# Antibody Fv variants against a luciferase domain-containing protein

The target was a luciferase domain-containing protein from the Terrabacteria group.

Target sequence: MPPLEDAWKARRKARRRARMNRELLESLEGEVLGWPGVVGERGDGITVYRYGRRQIGHVHHDGVADLPFPREVHERLVSEGRAEPHRGGFRGVVSYRLRSPEDVPGAVALFRMGYERARAAAERRAAGQG

Starting Fv, numbered sequentially along each chain: VH: QVQLVQSGAEVKKPGASVKVSCKASGYTNLFYDINWVRQAPGQGLEWMGWIHVKSGLTNYAQKVQGRVTMTADTSTSTAYMDLRSLRSDDTAVYYCARVDVLTEDPGMDVWGQGTTVTVSS VL: DIVMTQTPLSLSVTPGQPASISCKSSQSLLDFSGFNYLYWYLQKPGQPPQLLIYKASNRASGVPDRFSGSGSGTDFTLKISRVEAEDVGIYYCMQSLGETSTFGQGTKVEIK

Modelled complex:
Amino acid sequence: MPPLEDAWKARRKARRRARMNRELLESLEGEVLGWPGVVGERGDGITVYRYGRRQIGHVHHDGVADLPFPREVHERLVSEGRAEPHRGGFRGVVSYRLRSPEDVPGAVALFRMGYERARAAAERRAAGQG
Amino acid sequence: QVQLVQSGAEVKKPGASVKVSCKASGYTNLFYDINWVRQAPGQGLEWMGWIHVKSGLTNYAQKVQGRVTMTADTSTSTAYMDLRSLRSDDTAVYYCARVDVLTEDPGMDVWGQGTTVTVSS
Amino acid sequence: DIVMTQTPLSLSVTPGQPASISCKSSQSLLDFSGFNYLYWYLQKPGQPPQLLIYKASNRASGVPDRFSGSGSGTDFTLKISRVEAEDVGIYYCMQSLGETSTFGQGTKVEIK
């Protein structure tokens, strides 16, 4: 077992990180839920954001966002350093980690891209349904 | 709590249209999808489509694409399913069902009582 | 497009005995969120359907713990640990991955 002082320091550090994650996620959610038609689906350690039933993306409560994009958009986002490839085997999904407040605008921008794509897809579907 | 009450039974001829209503009571916000599901006599459940009440977004099953329009009137808390160019194989009980997209259980958790639509010549 | 296949289509069970229903999808229902978008419904005689299980393994509010769901990807199972008279009806699995939903054919459960 680590010394009590080391265990105490580790526990305090973990609490500060958890509080930071919660604050970052609340900031991101405040932006995303403000967009017309967006809803949040709460899950076990995850919040999924949707436009209608189309998933824009989701955020794990430990601070990682995952968002789907077409291949060319995915490749561009990764090559520009705006996101990382998803490691779960899902094609076209990027990951973005929120570590500090300055990461929030980058996450919002990714969710905005997904939102605008979801809206455009819904508008095309409505035009074709007649 | 939330209840869905549907309009009464309909008898129609082939080529006609039917509009089924689904009135919600106990709504606390507009974060619901209304799904429409039908069941032909002696058959299983068939999903027809959904409407996201707040945004008006819809999506329809391929089998009814082009013949169905789903709408919602938030001022009366009523959703509608309009099925056109009716055929005899549209004879079914039509259900509306709510999906609450703000909770952890986003299934169809509240169902209407069903509306029988009979299409016969 | 996603085809849902249930087996068996009919099941006759002695009261108090377990029952098991299989549901297979033509493509994976596991999305990148880590959830399986698979749902189970029960339609009792003369009633509208009711939700039993959401996201493969979660019991809906008010559903007794004798009902359990399991599985991932393409293969899913509903189990009833001890079938009671009130469990009679038709059980449906449903996928809700993405924009559309599809039901299985249904499994009729009867008491011997």

All structures and binding outcomes here were predicted from modeled interfaces, not measured.

## Heavy-chain D33E

The first swap lengthened heavy-chain D33 in CDR-H1. Its contacts were unknown, since the starting Fv could not be placed reliably on the target.

Computed binding went up sharply, and this variant became the reference, the design on which further swaps were made. E33 lay against target R53 and formed a salt bridge with it. The extra methylene probably brought the carboxylate within reach of the arginine.

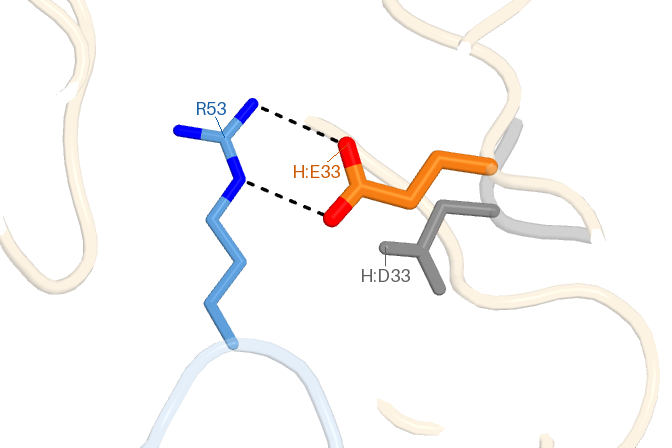
Heavy-chain D33E beside target R53, with the old side chain gray, the new one orange and the target blue. These views use one predicted model apiece and draw its polar contacts as dashes; the text counts only contacts that most of the models share.

## Heavy-chain L102W

Heavy-chain L102 in CDR-H3, which only grazed target G40, E41 and R42, became tryptophan.

The variant ranked lower and was dropped. W102 rested on target L33 and R42 and the light chain gained contacts, but heavy-chain F31 left target V39 and heavy-chain D105 lost its backbone hydrogen bond to target E41. Making room for the indole may have shifted the Fv.

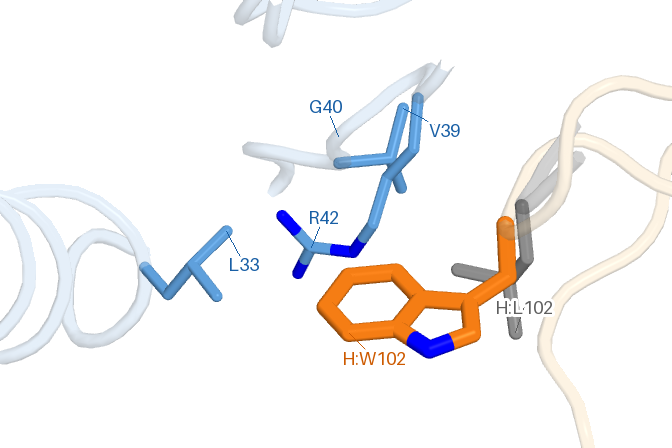
Heavy-chain L102W with target L33, V39, G40 and R42.

## Heavy-chain E104H and light-chain F32D

Heavy-chain E104 in CDR-H3 had shared a backbone hydrogen bond with target R42 and touched G43. Light-chain F32 in CDR-L1 had nestled among target Q55, H58, D66, P68, F90 and V93.

By the model, this pair made binding less likely, so the reference stood. The Fv sat differently, with H104 on target P68 and D32 against target A120, A121 and R124, salt-bridging the arginine. Losing the aromatic anchor plausibly caused the move, though neither swap was tested alone.

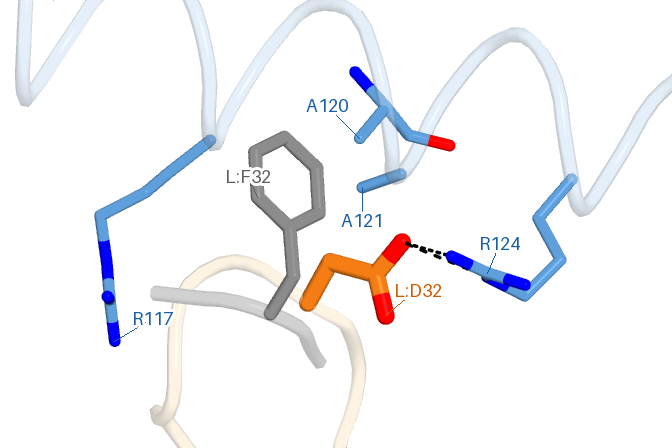
Light-chain F32D with target R117, A120, A121 and R124, the old binder overlaid on the new pose.

## Heavy-chain E33R and light-chain E99D

These swaps altered two salt-bridging residues: heavy-chain E33, paired with target R53, and light-chain E99 in CDR-L3, paired with target R54.

Computed binding fell steeply, and neither was kept. No reliable pose remained. An arginine facing target R53 would be expected to repel it, and the shorter aspartate may also have lacked reach.

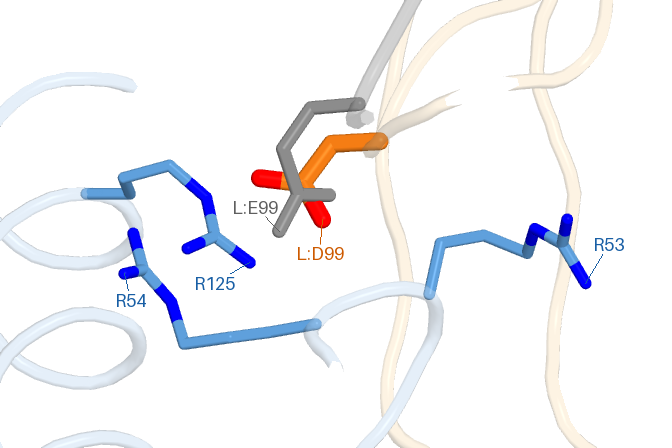
Light-chain E99D with target R53, R54 and R125.

## Heavy-chain P106R and light-chain Y37N

Heavy-chain P106 in CDR-H3 had made no lasting contact, while light-chain Y37 in CDR-L1 had hydrogen-bonded to target R50.

This variant ranked higher and became the reference. R106 lay along target E41 and R50 and salt-bridged E41, a role that light-chain K55 gave up. N37 had no stable partner, but light-chain S33 gained hydrogen bonds to target Q55 and H58. Together, the gains apparently outweighed placing a positive charge near target R50 and R53.

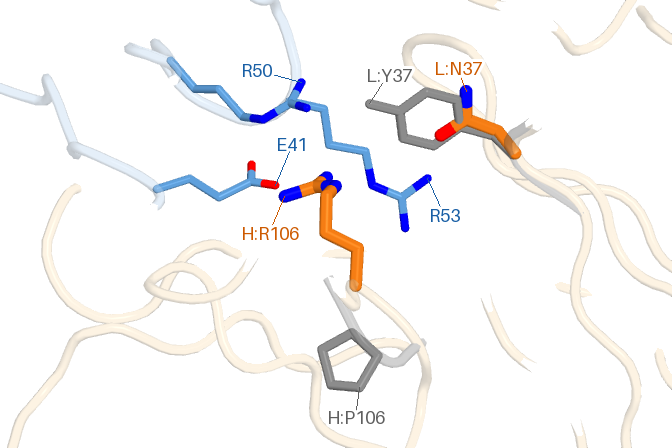
Heavy-chain P106R and light-chain Y37N with target E41, R50 and R53, the old binder overlaid on the new pose.

## Heavy-chain T58N and E104V

Heavy-chain T58 in CDR-H2 had brushed the target's helical R125 and Q129. Heavy-chain E104 had met target R42 backbone to backbone and touched G43.

Computed binding rose, and both swaps were carried forward. N58 made a backbone hydrogen bond to target R125, and heavy-chain L57 settled onto target G52. V104 kept the backbone bond and covered target E41, R42 and G43. Valine suits strand-like pairing, and removing an acid near target E41 may have helped, but the credit could not be divided.

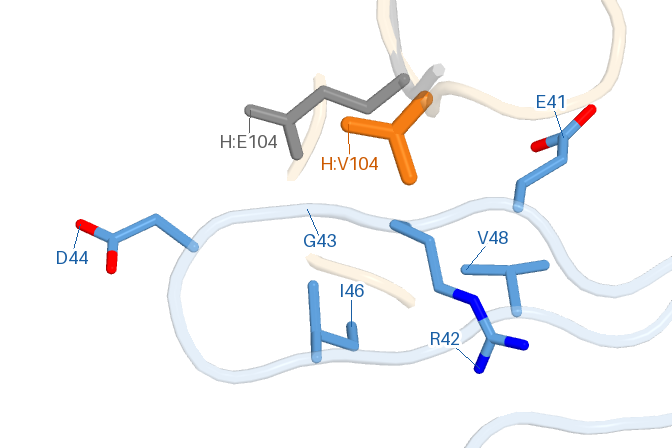
Heavy-chain E104V with target E41, R42, G43, D44, I46 and V48.

## Heavy-chain E33Y and V104W

Aromatic residues replaced heavy-chain E33, the salt-bridge partner of target R53, and heavy-chain V104, which had covered target E41 to G43.

The variant ranked far below the reference. Y33 touched target G52 and R53 and hydrogen-bonded to the G52 backbone, but the salt bridge was gone. W104 kept the backbone bond but no longer leaned on target E41. Heavy-chain F31, N35 and L57 lost contacts with target V39, R53 and G52, respectively. Lost charge pairing and added bulk probably both mattered.

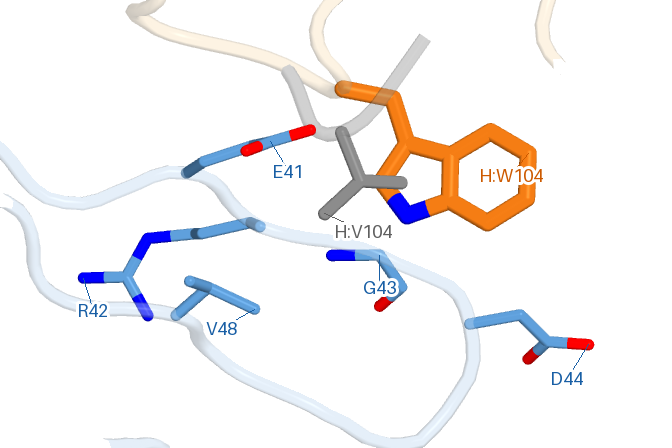
Heavy-chain V104W with target E41, R42, G43, D44 and V48.

## Heavy-chain V104I and light-chain S33P

Heavy-chain V104, lying on target E41 to G43, grew by one carbon. Proline replaced light-chain S33 in CDR-L1, which had hydrogen-bonded to target Q55 and H58.

The model judged binding less likely, and the pair was set aside. I104 kept valine's contacts, while P33 traded the hydrogen bonds for packing against target I46 and H58. Heavy-chain L57 slipped off target G52, and heavy-chain R106 off target R50. Proline may have distorted its loop.

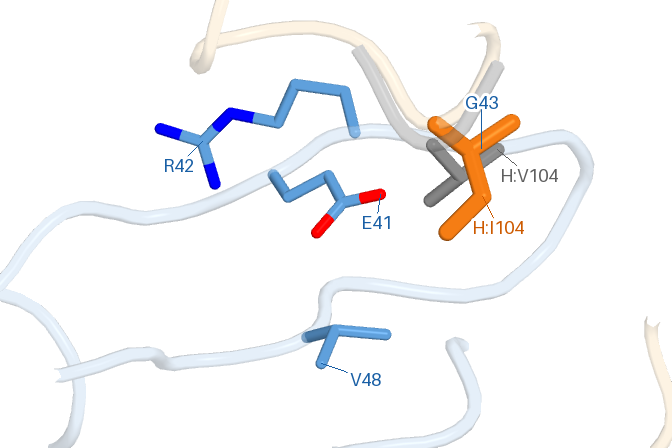
Heavy-chain V104I with target E41, R42, G43 and V48.

## Heavy-chain E33Y and N59T

Heavy-chain E33 had paired with target R53, and heavy-chain N59 in CDR-H2 had lain against target R125 and hydrogen-bonded to it.

Computed binding went down, leaving the reference in place. T59 only skimmed R125. Y33 again met target G52 and R53 without a salt bridge, and the same heavy-chain F31, N35 and L57 contacts disappeared. That repetition suggested the tyrosine unsettled its neighbors.

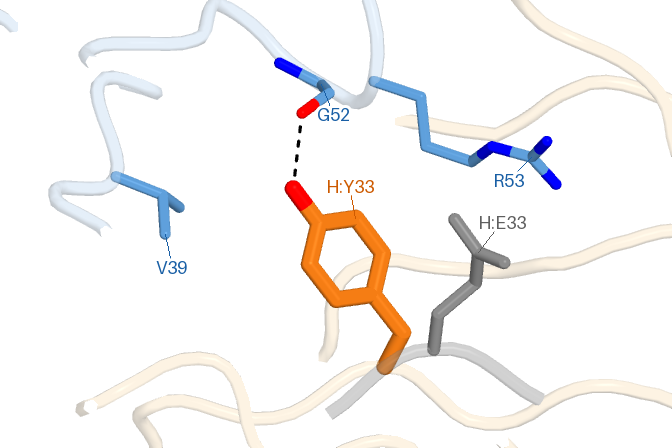
Heavy-chain E33Y with target V39, G52 and R53.

## Heavy-chain H52N and light-chain S33A

Heavy-chain H52 in CDR-H2 had rested on target G52, and light-chain S33 had hydrogen-bonded to target Q55 and H58.

The variant ranked about level with the reference, which was retained. N52 made no consistent contact, and A33 simply touched target H58. Neither the histidine contact nor the serine's bonds seemed essential, so losing those bonds was unlikely to explain the proline variant's drop by itself.

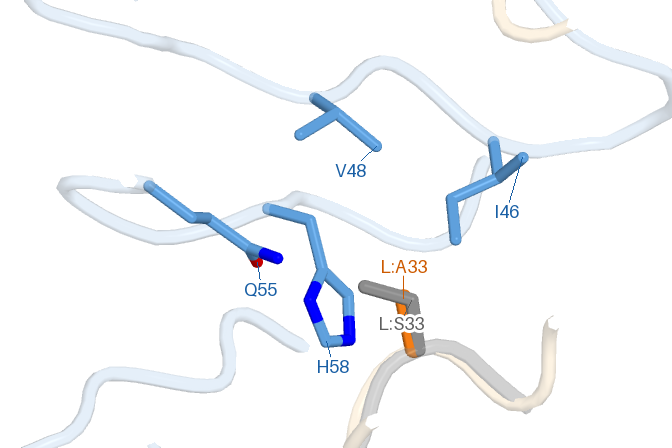
Light-chain S33A with target I46, V48, Q55 and H58.

## Heavy-chain N35L and light-chain F35D

Heavy-chain N35 in CDR-H1 had hydrogen-bonded to target R53, and light-chain F35 in CDR-L1 had pressed against target I46.

This Fv was much less likely to bind, by the model, and was discarded. Heavy-chain L35 scarcely reached R53, and light-chain D35 found no steady partner. Leucine's side chain cannot hydrogen-bond and aspartate is a poor match for isoleucine, so either swap could have been costly.

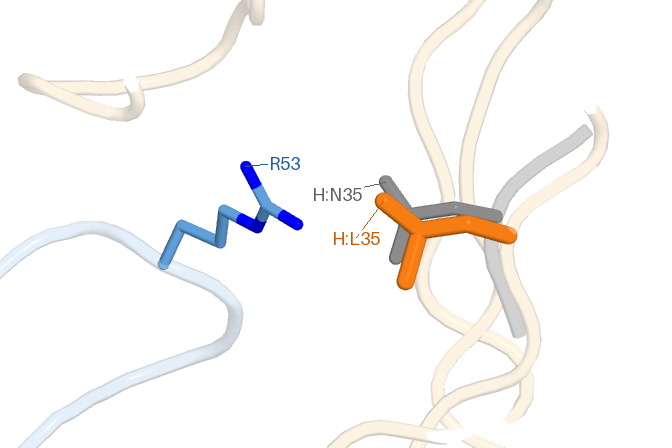
Heavy-chain N35L with target R53.

## Heavy-chain V104I and D105S

In CDR-H3, heavy-chain V104 had covered target E41 to G43, whereas its neighbor D105 had no persistent contact.

Computed binding was essentially unchanged, and the reference stayed. I104 reproduced valine's contacts, and S105 remained unengaged. Isoleucine thus appeared tolerated, pointing to light-chain S33P as the likelier liability in the earlier pairing.

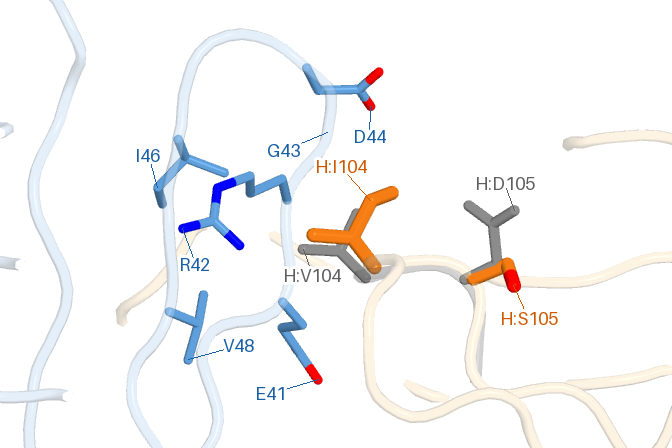
Heavy-chain V104I and D105S with target E41, R42, G43, D44, I46 and V48.

## Heavy-chain N58P

Proline replaced heavy-chain N58, which had made a backbone hydrogen bond to target R125.

This single swap ranked far lower and was not kept. P58 only glanced off target R125 and Q129, and heavy-chain L57 lost target G52. The ring probably forced CDR-H2 out of the backbone shape that supported both contacts.

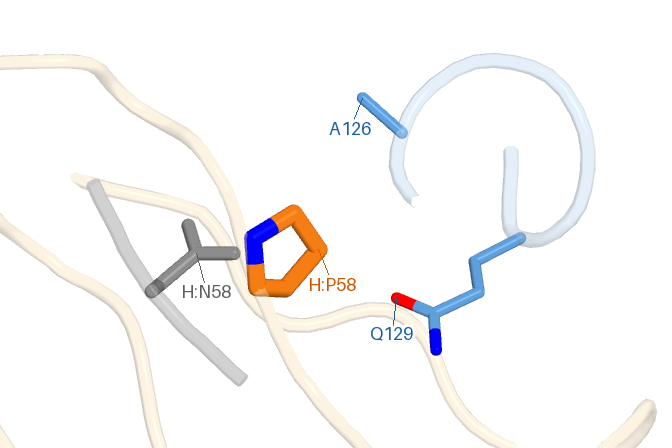
Heavy-chain N58P with target A126 and Q129.

## Heavy-chain V104N and light-chain L30F

Heavy-chain V104, on target E41 to G43, became polar. Light-chain L30 in CDR-L1, at the very edge of target F90, became aromatic.

The model found binding about as likely as before, so the reference held. N104 kept valine's contacts and added a hydrogen bond to target D44, while F30 leaned on F90. The added contacts did not explain the flat result.

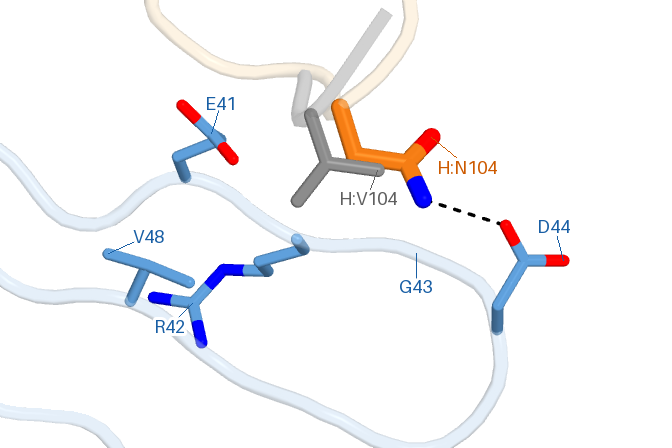
Heavy-chain V104N with target E41, R42, G43, D44 and V48.

## Light-chain D31S and F32L

Light-chain D31 had made slight contact with target F90, while light-chain F32 had filled the patch formed by target Q55, H58, D66, P68, F90 and V93.

Computed binding dropped sharply, and the swaps were rejected. S31 had no lasting contact, and L32 reached all of the patch except D66. Heavy-chain L57, V104 and R106 lost packing against target G52, R42 and E41, respectively. The smaller side chain may have seated the whole Fv less well, although D31S could have contributed.

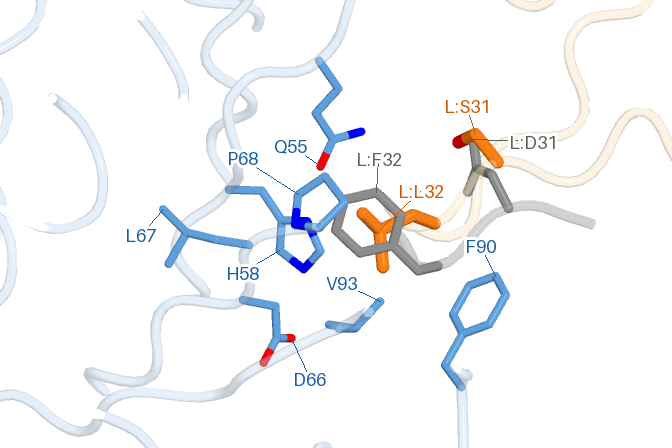
Light-chain F32L and D31S with target Q55, H58, D66, L67, P68, F90 and V93.

## Heavy-chain D33E, T58N, E104V and P106R with light-chain Y37N

The best design carried these five swaps and ranked far higher than the start.

Final sequence: VH: QVQLVQSGAEVKKPGASVKVSCKASGYTNLFYEINWVRQAPGQGLEWMGWIHVKSGLNNYAQKVQGRVTMTADTSTSTAYMDLRSLRSDDTAVYYCARVDVLTVDRGMDVWGQGTTVTVSS VL: DIVMTQTPLSLSVTPGQPASISCKSSQSLLDFSGFNNLYWYLQKPGQPPQLLIYKASNRASGVPDRFSGSGSGTDFTLKISRVEAEDVGIYYCMQSLGETSTFGQGTKVEIK

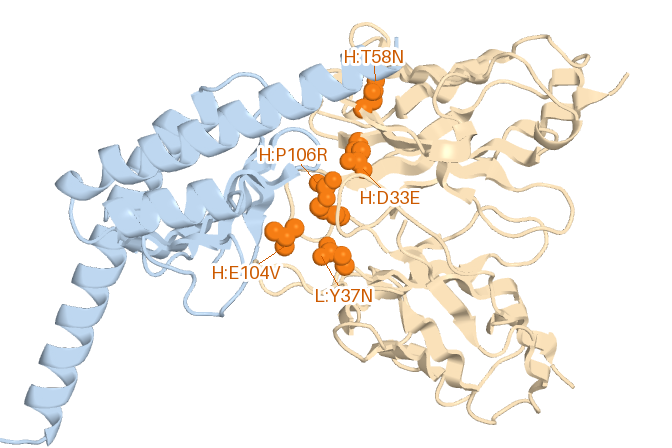
The final complex, with the target pale blue, the binder pale orange and side chains that differ from the start as orange spheres.

## What the predictions favored

The predictions favored an acidic, polar setting for target R53. Glutamate at heavy-chain 33, the only gain traced to a single swap, supplied the salt bridge, backed by hydrogen bonds from heavy-chain N35 and light-chain S96, T100 and S101.

Along the target's E41 to G43 strand, the preferred design had backbone bonds from heavy-chain L102 and V104, plus heavy-chain R106 facing E41. Isoleucine and asparagine also appeared acceptable at heavy-chain 104. Light-chain F32 and F35 provided aromatic packing around target F90 and I46, while heavy-chain N58 and N59 and light-chain E99 held target R125.

The swaps to avoid, on single-swap evidence, were proline at heavy-chain 58 and tryptophan at heavy-chain 102. Paired swaps also argued against arginine or tyrosine at heavy-chain 33, leucine at heavy-chain 35, large rings at heavy-chain 104, proline at light-chain 33, and replacing light-chain F32 or F35. Extra contacts alone did not guarantee higher computed binding.